Nanobody changes against a putative zinc-binding protein from Colwelliaceae

The starting design is a nanobody that lies across a largely helical face of a putative zinc-binding protein from Colwelliaceae. Nothing here comes from a binding experiment; every structure and effect is predicted.

Target sequence: MKNNKPLVFSCSGCSHLATMANDIALTLDSDGIAEMSCISWLMAASDEKIKAKCLGRKVILIEGCGDSCSQDCLIKAGVNIDAHFNISDLGFIARSASDGSLQENSIAMAHVYAELSRLGLSTT

Starting nanobody, numbered sequentially rather than by an antibody scheme: QVQLVESGGGLVQPGGRLRLSCAASGFTSPPAYTQWYRQSPGTERELVAAILGVIDRTDYGDSVKGRFTISRDNAKTTVYLEMNSLKPEDTATYYCSAFQSLGQYWGRGTQVTVSS

Predicted complex (target, then binder):
Amino acid sequence: MKNNKPLVFSCSGCSHLATMANDIALTLDSDGIAEMSCISWLMAASDEKIKAKCLGRKVILIEGCGDSCSQDCLIKAGVNIDAHFNISDLGFIARSASDGSLQENSIAMAHVYAELSRLGLSTT
Amino acid sequence: QVQLVESGGGLVQPGGRLRLSCAASGFTSPPAYTQWYRQSPGTERELVAAILGVIDRTDYGDSVKGRFTISRDNAKTTVYLEMNSLKPEDTATYYCSAFQSLGQYWGRGTQVTVSS
Repeated sequence: MKNNKPLVFSCSGCSHLATMANDIALTLDSDGIAEMSCISWLMAASDEKIKAKCLGRKVILIEGCGDSCSQDCLIKAGVNIDAHFNISDLGFIARSASDGSLQENSIAMAHVYAELSRLGLSTT
Repeated sequence: QVQLVESGGGLVQPGGRLRLSCAASGFTSPPAYTQWYRQSPGTERELVAAILGVIDRTDYGDSVKGRFTISRDNAKTTVYLEMNSLKPEDTATYYCSAFQSLGQYWGRGTQVTVSS
């Protein structure tokens, strides 16, 4: 039985934008659209384990800020990114993790779901 | 067929309480992220509460914070909105919404009217 479900990674920064990215990734995992994996696992795992996990699978990355640190981690690990979302591109201003916004979270969630649908990532 | 059905609306006096229900059917698994919106005639739809069910993270709009509580049942097929200390400005049609299968789904709404 092949596992073709996309992988999704989120950044682990301290701002509310990072919390939003993580919430979206958790939603995708819980809904069965993607399997959530961790940047920390990626940085600790052997090249063989990374290749085995990613084999034949699309990769989604959701980041909270424009620094793209998580993107750099995936590139260093040799992981190709098929869909990359930076929540700050929606025009939100980063604040502390405790300053989350219901409206910003809803906008970001809808954006990611619509874009993934447009890209056809639910079944590849 | 995926459906979201709201219930529990009605007419209530200021200071009263109501509990709205959003029942999900036709889903292969309970939606992870469920929201409550409201809309009065002539206004834009307002997001009032959301729950990320996998970790029970909740959030609220400023106008309802401290008065409304979103929750879900143990089977995770029904999401609730407990509304306390209701005000005339809470009068609206309340809609539940959920994300699944790369789509956003909406119920038909339930009317809440707060009037003396």

The binder's CDR2 meets target Asp23, Leu26 and Thr27, while its CDR3 covers a hydrophobic patch around target Met109 and Tyr113. Between them, binder Gln35 and Tyr37 hydrogen-bond to target Ser106. Each design is compared with the best so far, called the parent sequence, and changes always refer to binder residues.

Are Phe99 to Met and Leu102 to Phe, both in CDR3, predicted to harm or help the complex? They harm it greatly. In the parent sequence, Phe99 rests on target Met109, Ala110 and Tyr113, and binder Leu102 on target Ile33, Tyr113, Leu116, Ser117 and Ser122. This design has no reliable pose, so its new contacts are unknown.

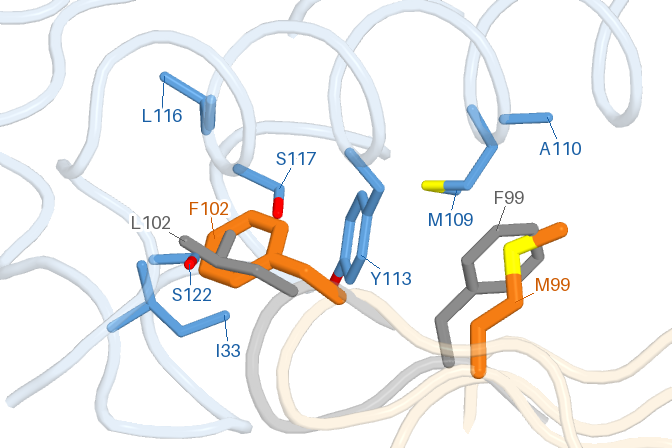
Phe99 to Met and Leu102 to Phe near target Met109 and Tyr113, with old side chains gray, new ones orange and target residues blue. The close-ups each come from a single predicted structure, whose polar contacts are dashed; the text follows the consensus of the predictions, so the two can differ.

Do Ala32 to Gln, Ala50 to Leu and Leu102 to Phe give better predicted affinity than the parent sequence has? No, poorer. Gln32 touches target Ser30 but gives up the contacts with target Thr27 and Asp31, while Leu50 gains packing on target Leu102 and Asn105. Phe102 only grazes target Ser117, suggesting that the ring fits poorly where leucine sat.

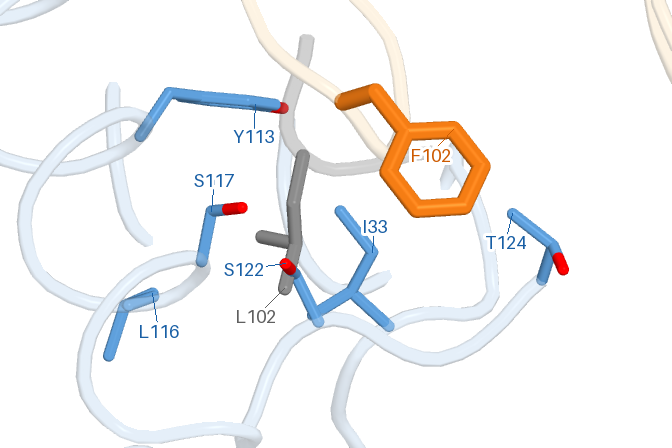
Leu102 to Phe near target Ile33, Tyr113 and Ser117.

Which way is affinity expected to move with Tyr33 to Asp, Arg57 to Gly and Phe99 to Met? Sharply downward. No dependable pose emerges. The changes remove both rings that touch target Met109 and the salt bridge to target Asp23, and any of these losses could contribute.

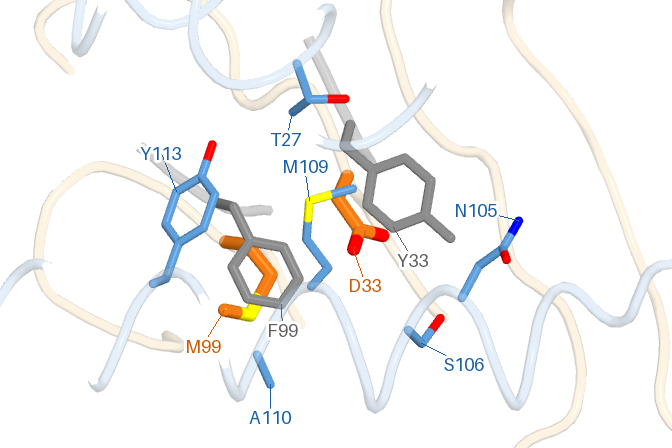
Tyr33 to Asp and Phe99 to Met near target Met109 and Tyr113.

True or false: Gln100 to Arg weakens predicted binding. False; it barely shifts. Either CDR3 side chain lies against target Asp31, and arginine forms no salt bridge despite its complementary charge. Gln100 stays.

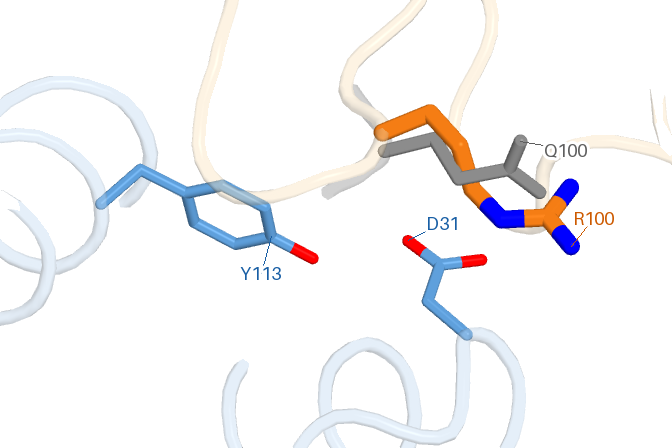
Gln100 to Arg near target Asp31 and Tyr113.

Are Arg57 to Asn, Asp59 to Ile and Gln100 to Val harmful or helpful in the model? Very harmful. The binder cannot be placed with confidence. Asparagine lacks the charge that paired with target Asp23, and isoleucine cannot replace Asp59's hydrogen bond to the backbone of target Leu102, though no change is isolated.

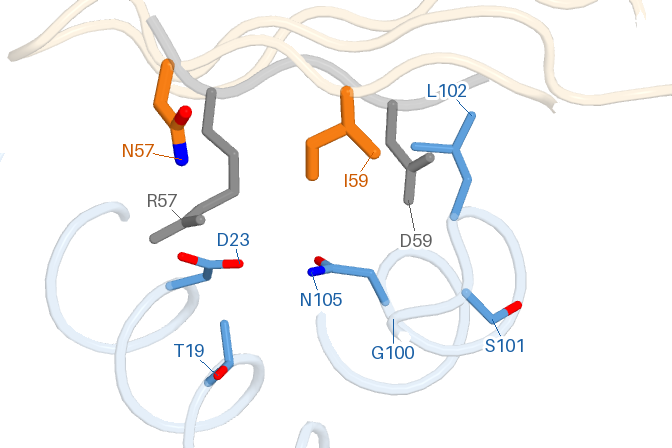
Arg57 to Asn and Asp59 to Ile near target Asp23 and Leu102.

Do Leu52 to Asn and Phe99 to Tyr improve predicted affinity? Yes, and this design becomes the parent sequence. In CDR2, Asn52 trades packing on target Asp23, Leu26 and Thr27 for a hydrogen bond to Thr27, while Tyr99 keeps only target Tyr113. Binder Asp59 now bonds to target Asn105, and binder Arg57 loses its salt bridge. A better polar fit for CDR2 is plausible, but the credit cannot be divided.

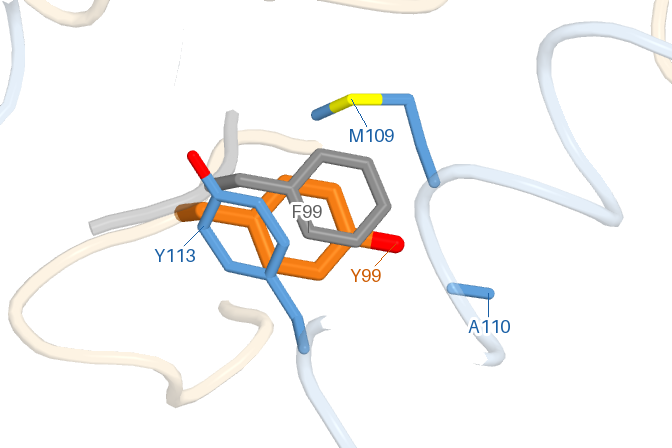
Phe99 to Tyr near target Met109, Ala110 and Tyr113.

In which direction should Ser101 to Glu shift predicted affinity? Neither. This CDR3 position has no lasting target contact with either residue, so the added charge has no partner. Ser101 stays.

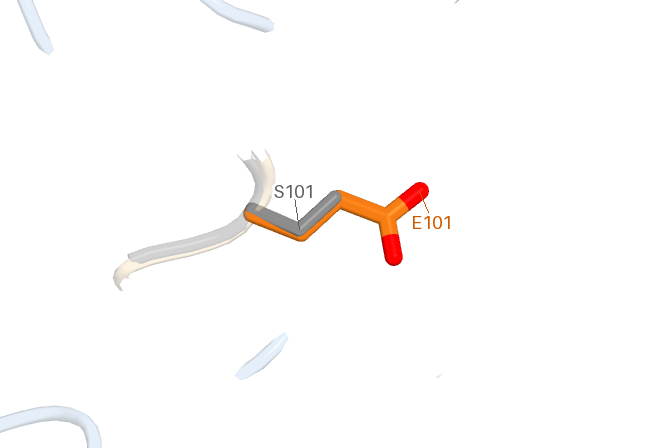
Ser101 to Glu, with no target residue close enough to draw.

True or false: Asp59 to Gln, Tyr99 to Phe and Gln100 to Lys make a weaker binder in the model. False, a stronger one, and all are carried forward. Gln59 keeps the contacts with target Leu102 and Asn105 and also bonds to the backbone of target Gly100. Phe99 recovers target Met109 and Ala110. Lys100 forms a salt bridge with target Asp31, as binder Arg57 now does with target Asp23 and Asp99. Better charge pairing and fuller packing may both contribute.

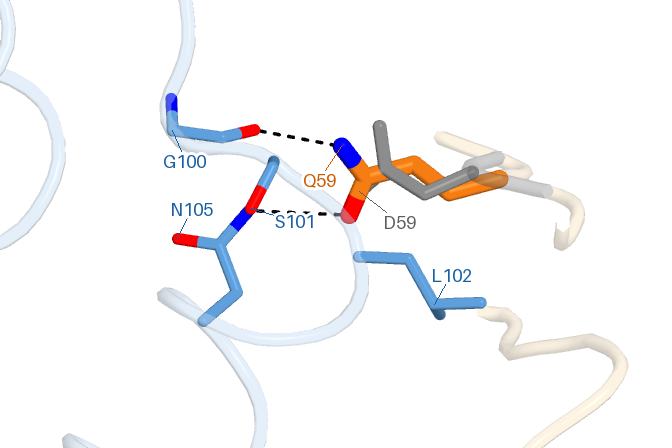
Asp59 to Gln near target Gly100, Leu102 and Asn105.

Is Tyr33 to Arg, in CDR1, expected to harm or help the complex? It harms it. Arginine still touches target Met109 and adds Asn105, but a charged group probably suits the methionine's nonpolar surface less well than a ring does.

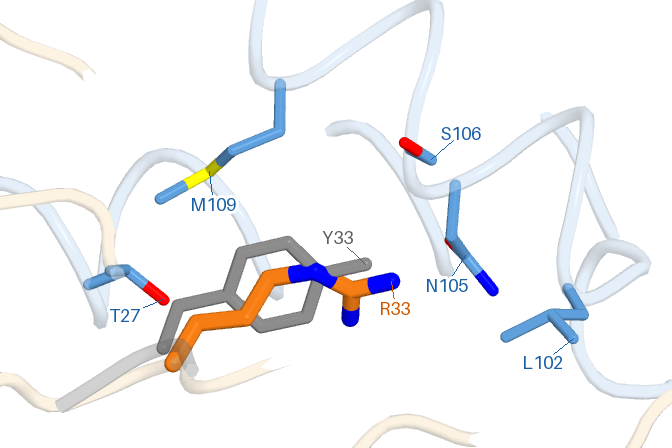
Tyr33 to Arg near target Asn105 and Met109.

Does Ile55 to Val give better predicted affinity than the parent sequence has? No, about equal. Both CDR2 side chains lean on target Asp23, so the extra carbon seems to matter little. Ile55 stays.

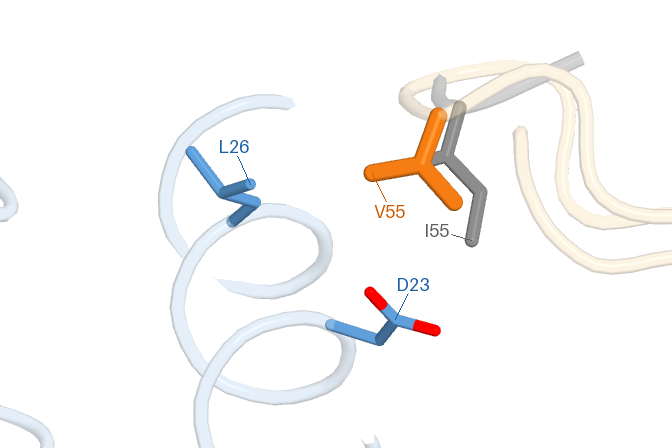
Ile55 to Val near target Asp23 and Leu26.

Where does predicted affinity go with Tyr33 to Phe, Arg57 to Gly and Leu102 to Ile? Steeply down. Phe33 still covers target Met109, but Gly57 loses both salt bridges, and Ile102 leaves the hydrophobic patch and merely brushes target Ser117. Either loss could explain the drop.

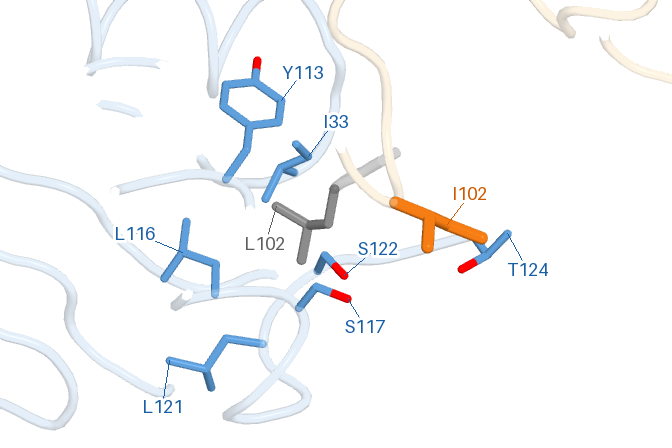
Leu102 to Ile near target Ile33, Tyr113 and Ser117.

True or false: Arg57 to Pro weakens modelled binding. True, and by a wide margin. The salt bridges to target Asp23 and Asp99 vanish, along with binder Gln59's bond to target Gly100. This single change points to the value of the positive charge, although proline may also distort the backbone.

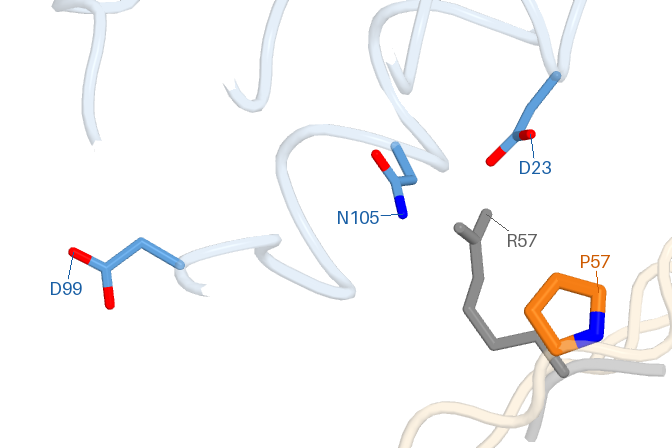
Arg57 to Pro near target Asp23 and Asp99.

Are Tyr33 to Leu, Asn52 to Phe and Gln59 to Asp predicted to be harmful or helpful? Strongly harmful. Leu33 keeps target Met109, while Phe52 swaps the hydrogen bond to target Thr27 for packing on Asp23, Asn105 and Met109. Asp59 bonds to the backbone of target Leu102 in place of Gly100 and Asn105, and binder Arg57 loses target Asp99. The added packing seems a poor exchange for these polar links.

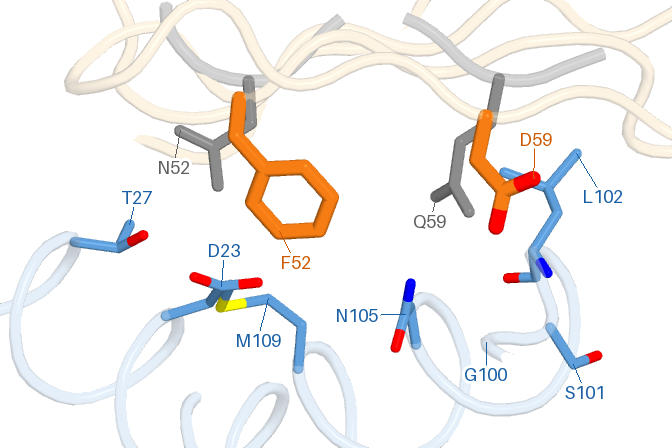
Asn52 to Phe and Gln59 to Asp near target Asp23, Thr27 and Asn105.

Does Val54 to Ala improve predicted affinity? Yes, making this design the parent sequence. Valine lay on target Leu26 and Ser30; alanine lies on Thr27, and binder Ile55 reaches target Leu26. The smaller residue may let CDR2 settle more snugly. In CDR3, Ser101 gains a backbone bond to target Ser122, while Lys100 loses its salt bridge and Leu102 slips off target Ile33 and Tyr113.

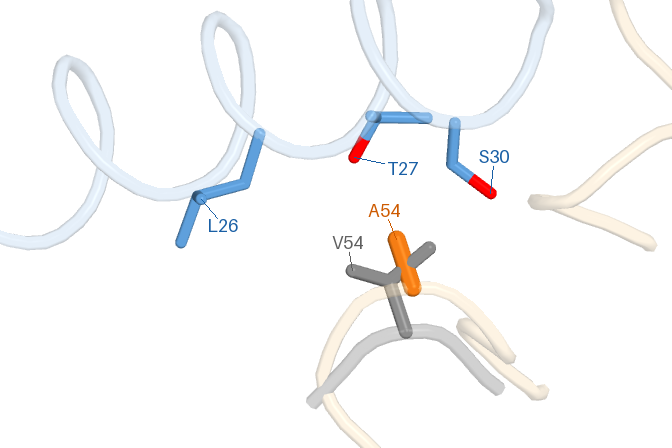
Val54 to Ala near target Leu26, Thr27 and Ser30.

Which way is Ser101 to His expected to move affinity? Neither way. The bond to target Ser122 uses the binder's backbone, which histidine supplies just as well. Ser101 stays.

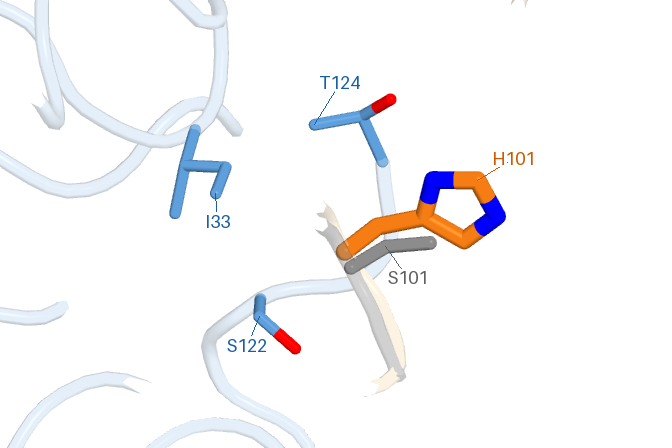
Ser101 to His near target Ile33 and Ser122.

True or false: Ala32 to Asn and Phe99 to Trp weaken predicted binding. True. Asn32 adds hydrogen bonds to target Ser30 and Asp31, but Trp99 loses target Met109, and binder Tyr37 loses its bond to target Ser106. The larger ring may disturb the central fit, though it is not tested alone.

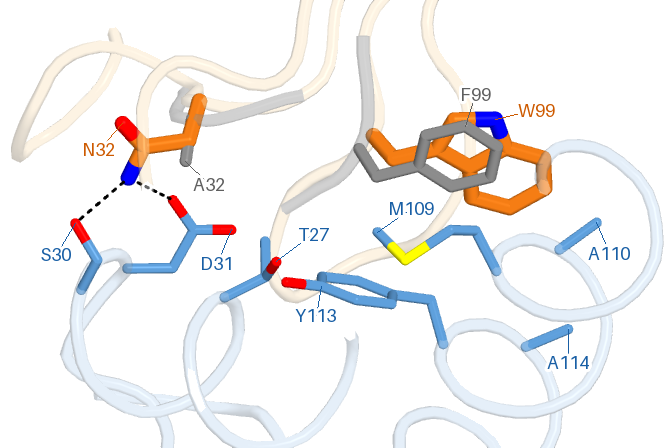
Ala32 to Asn and Phe99 to Trp near target Asp31, Met109 and Tyr113.

Are Asn52 to Phe and Gln59 to Asp, with Tyr33 kept, harmful or helpful in the model? Severely harmful. Phe52 again lies on target Asp23, Asn105 and Met109 without bonding to Thr27, and Asp59 misses target Gly100. Binder Ala54 and Ile55 lose target Thr27 and Leu26. CDR3 regains its Lys100 salt bridge and Leu102 packing, which apparently cannot offset the disturbed CDR2.

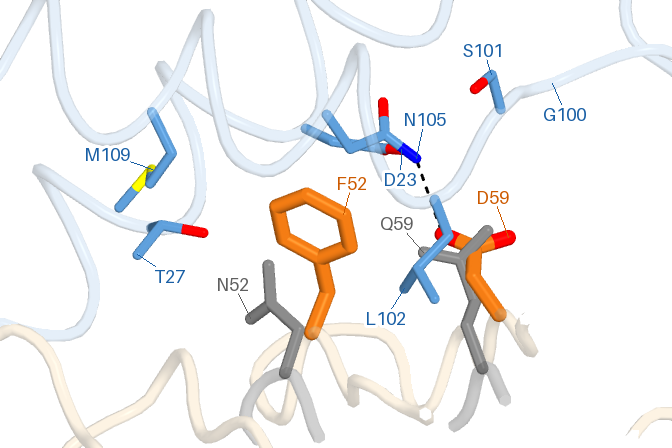
Asn52 to Phe and Gln59 to Asp near target Thr27, Gly100 and Asn105.

The best design carries Leu52 to Asn, Val54 to Ala, Asp59 to Gln and Gln100 to Lys. Its interface is confidently modelled, and it is predicted to bind far better than the start.

Final sequence: QVQLVESGGGLVQPGGRLRLSCAASGFTSPPAYTQWYRQSPGTERELVAAINGAIDRTQYGDSVKGRFTISRDNAKTTVYLEMNSLKPEDTATYYCSAFKSLGQYWGRGTQVTVSS

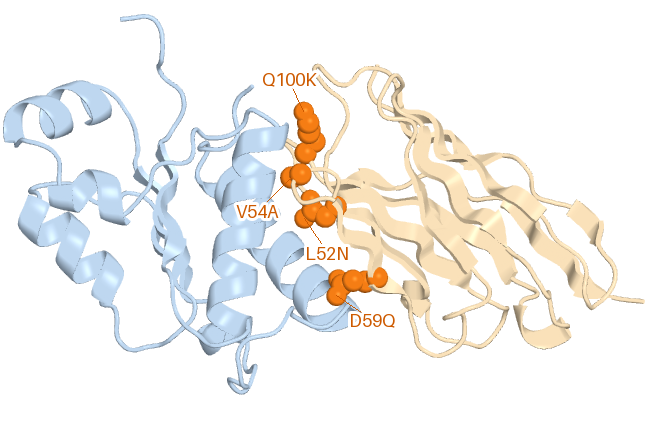
The final complex, with the target pale blue, the binder pale orange and side chains that differ from the start as orange spheres.

Against this target, the predictions favor a compact, polar CDR2: Asn52 and a small Ala54 at target Thr27, a positive Arg57 for target Asp23 and Asp99, and Gln59 bonding to target Gly100 and Asn105. They also favor the binder's Tyr33 and Phe99 rings on the patch around target Met109. Binder Gln35 and Tyr37 bond to target Ser106, and binder Lys100 sits at target Asp31, though their separate contributions are untested. Binder position 55 accepts valine, and position 101 is tolerant.

The predictions argue against replacing the binder's Arg57, putting arginine at 33, or pairing Phe52 with Asp59. Designs with methionine or tryptophan at 99, larger residues at 32, or substitutes for binder Leu102 also fare worse, but always alongside other changes, so those warnings are less certain.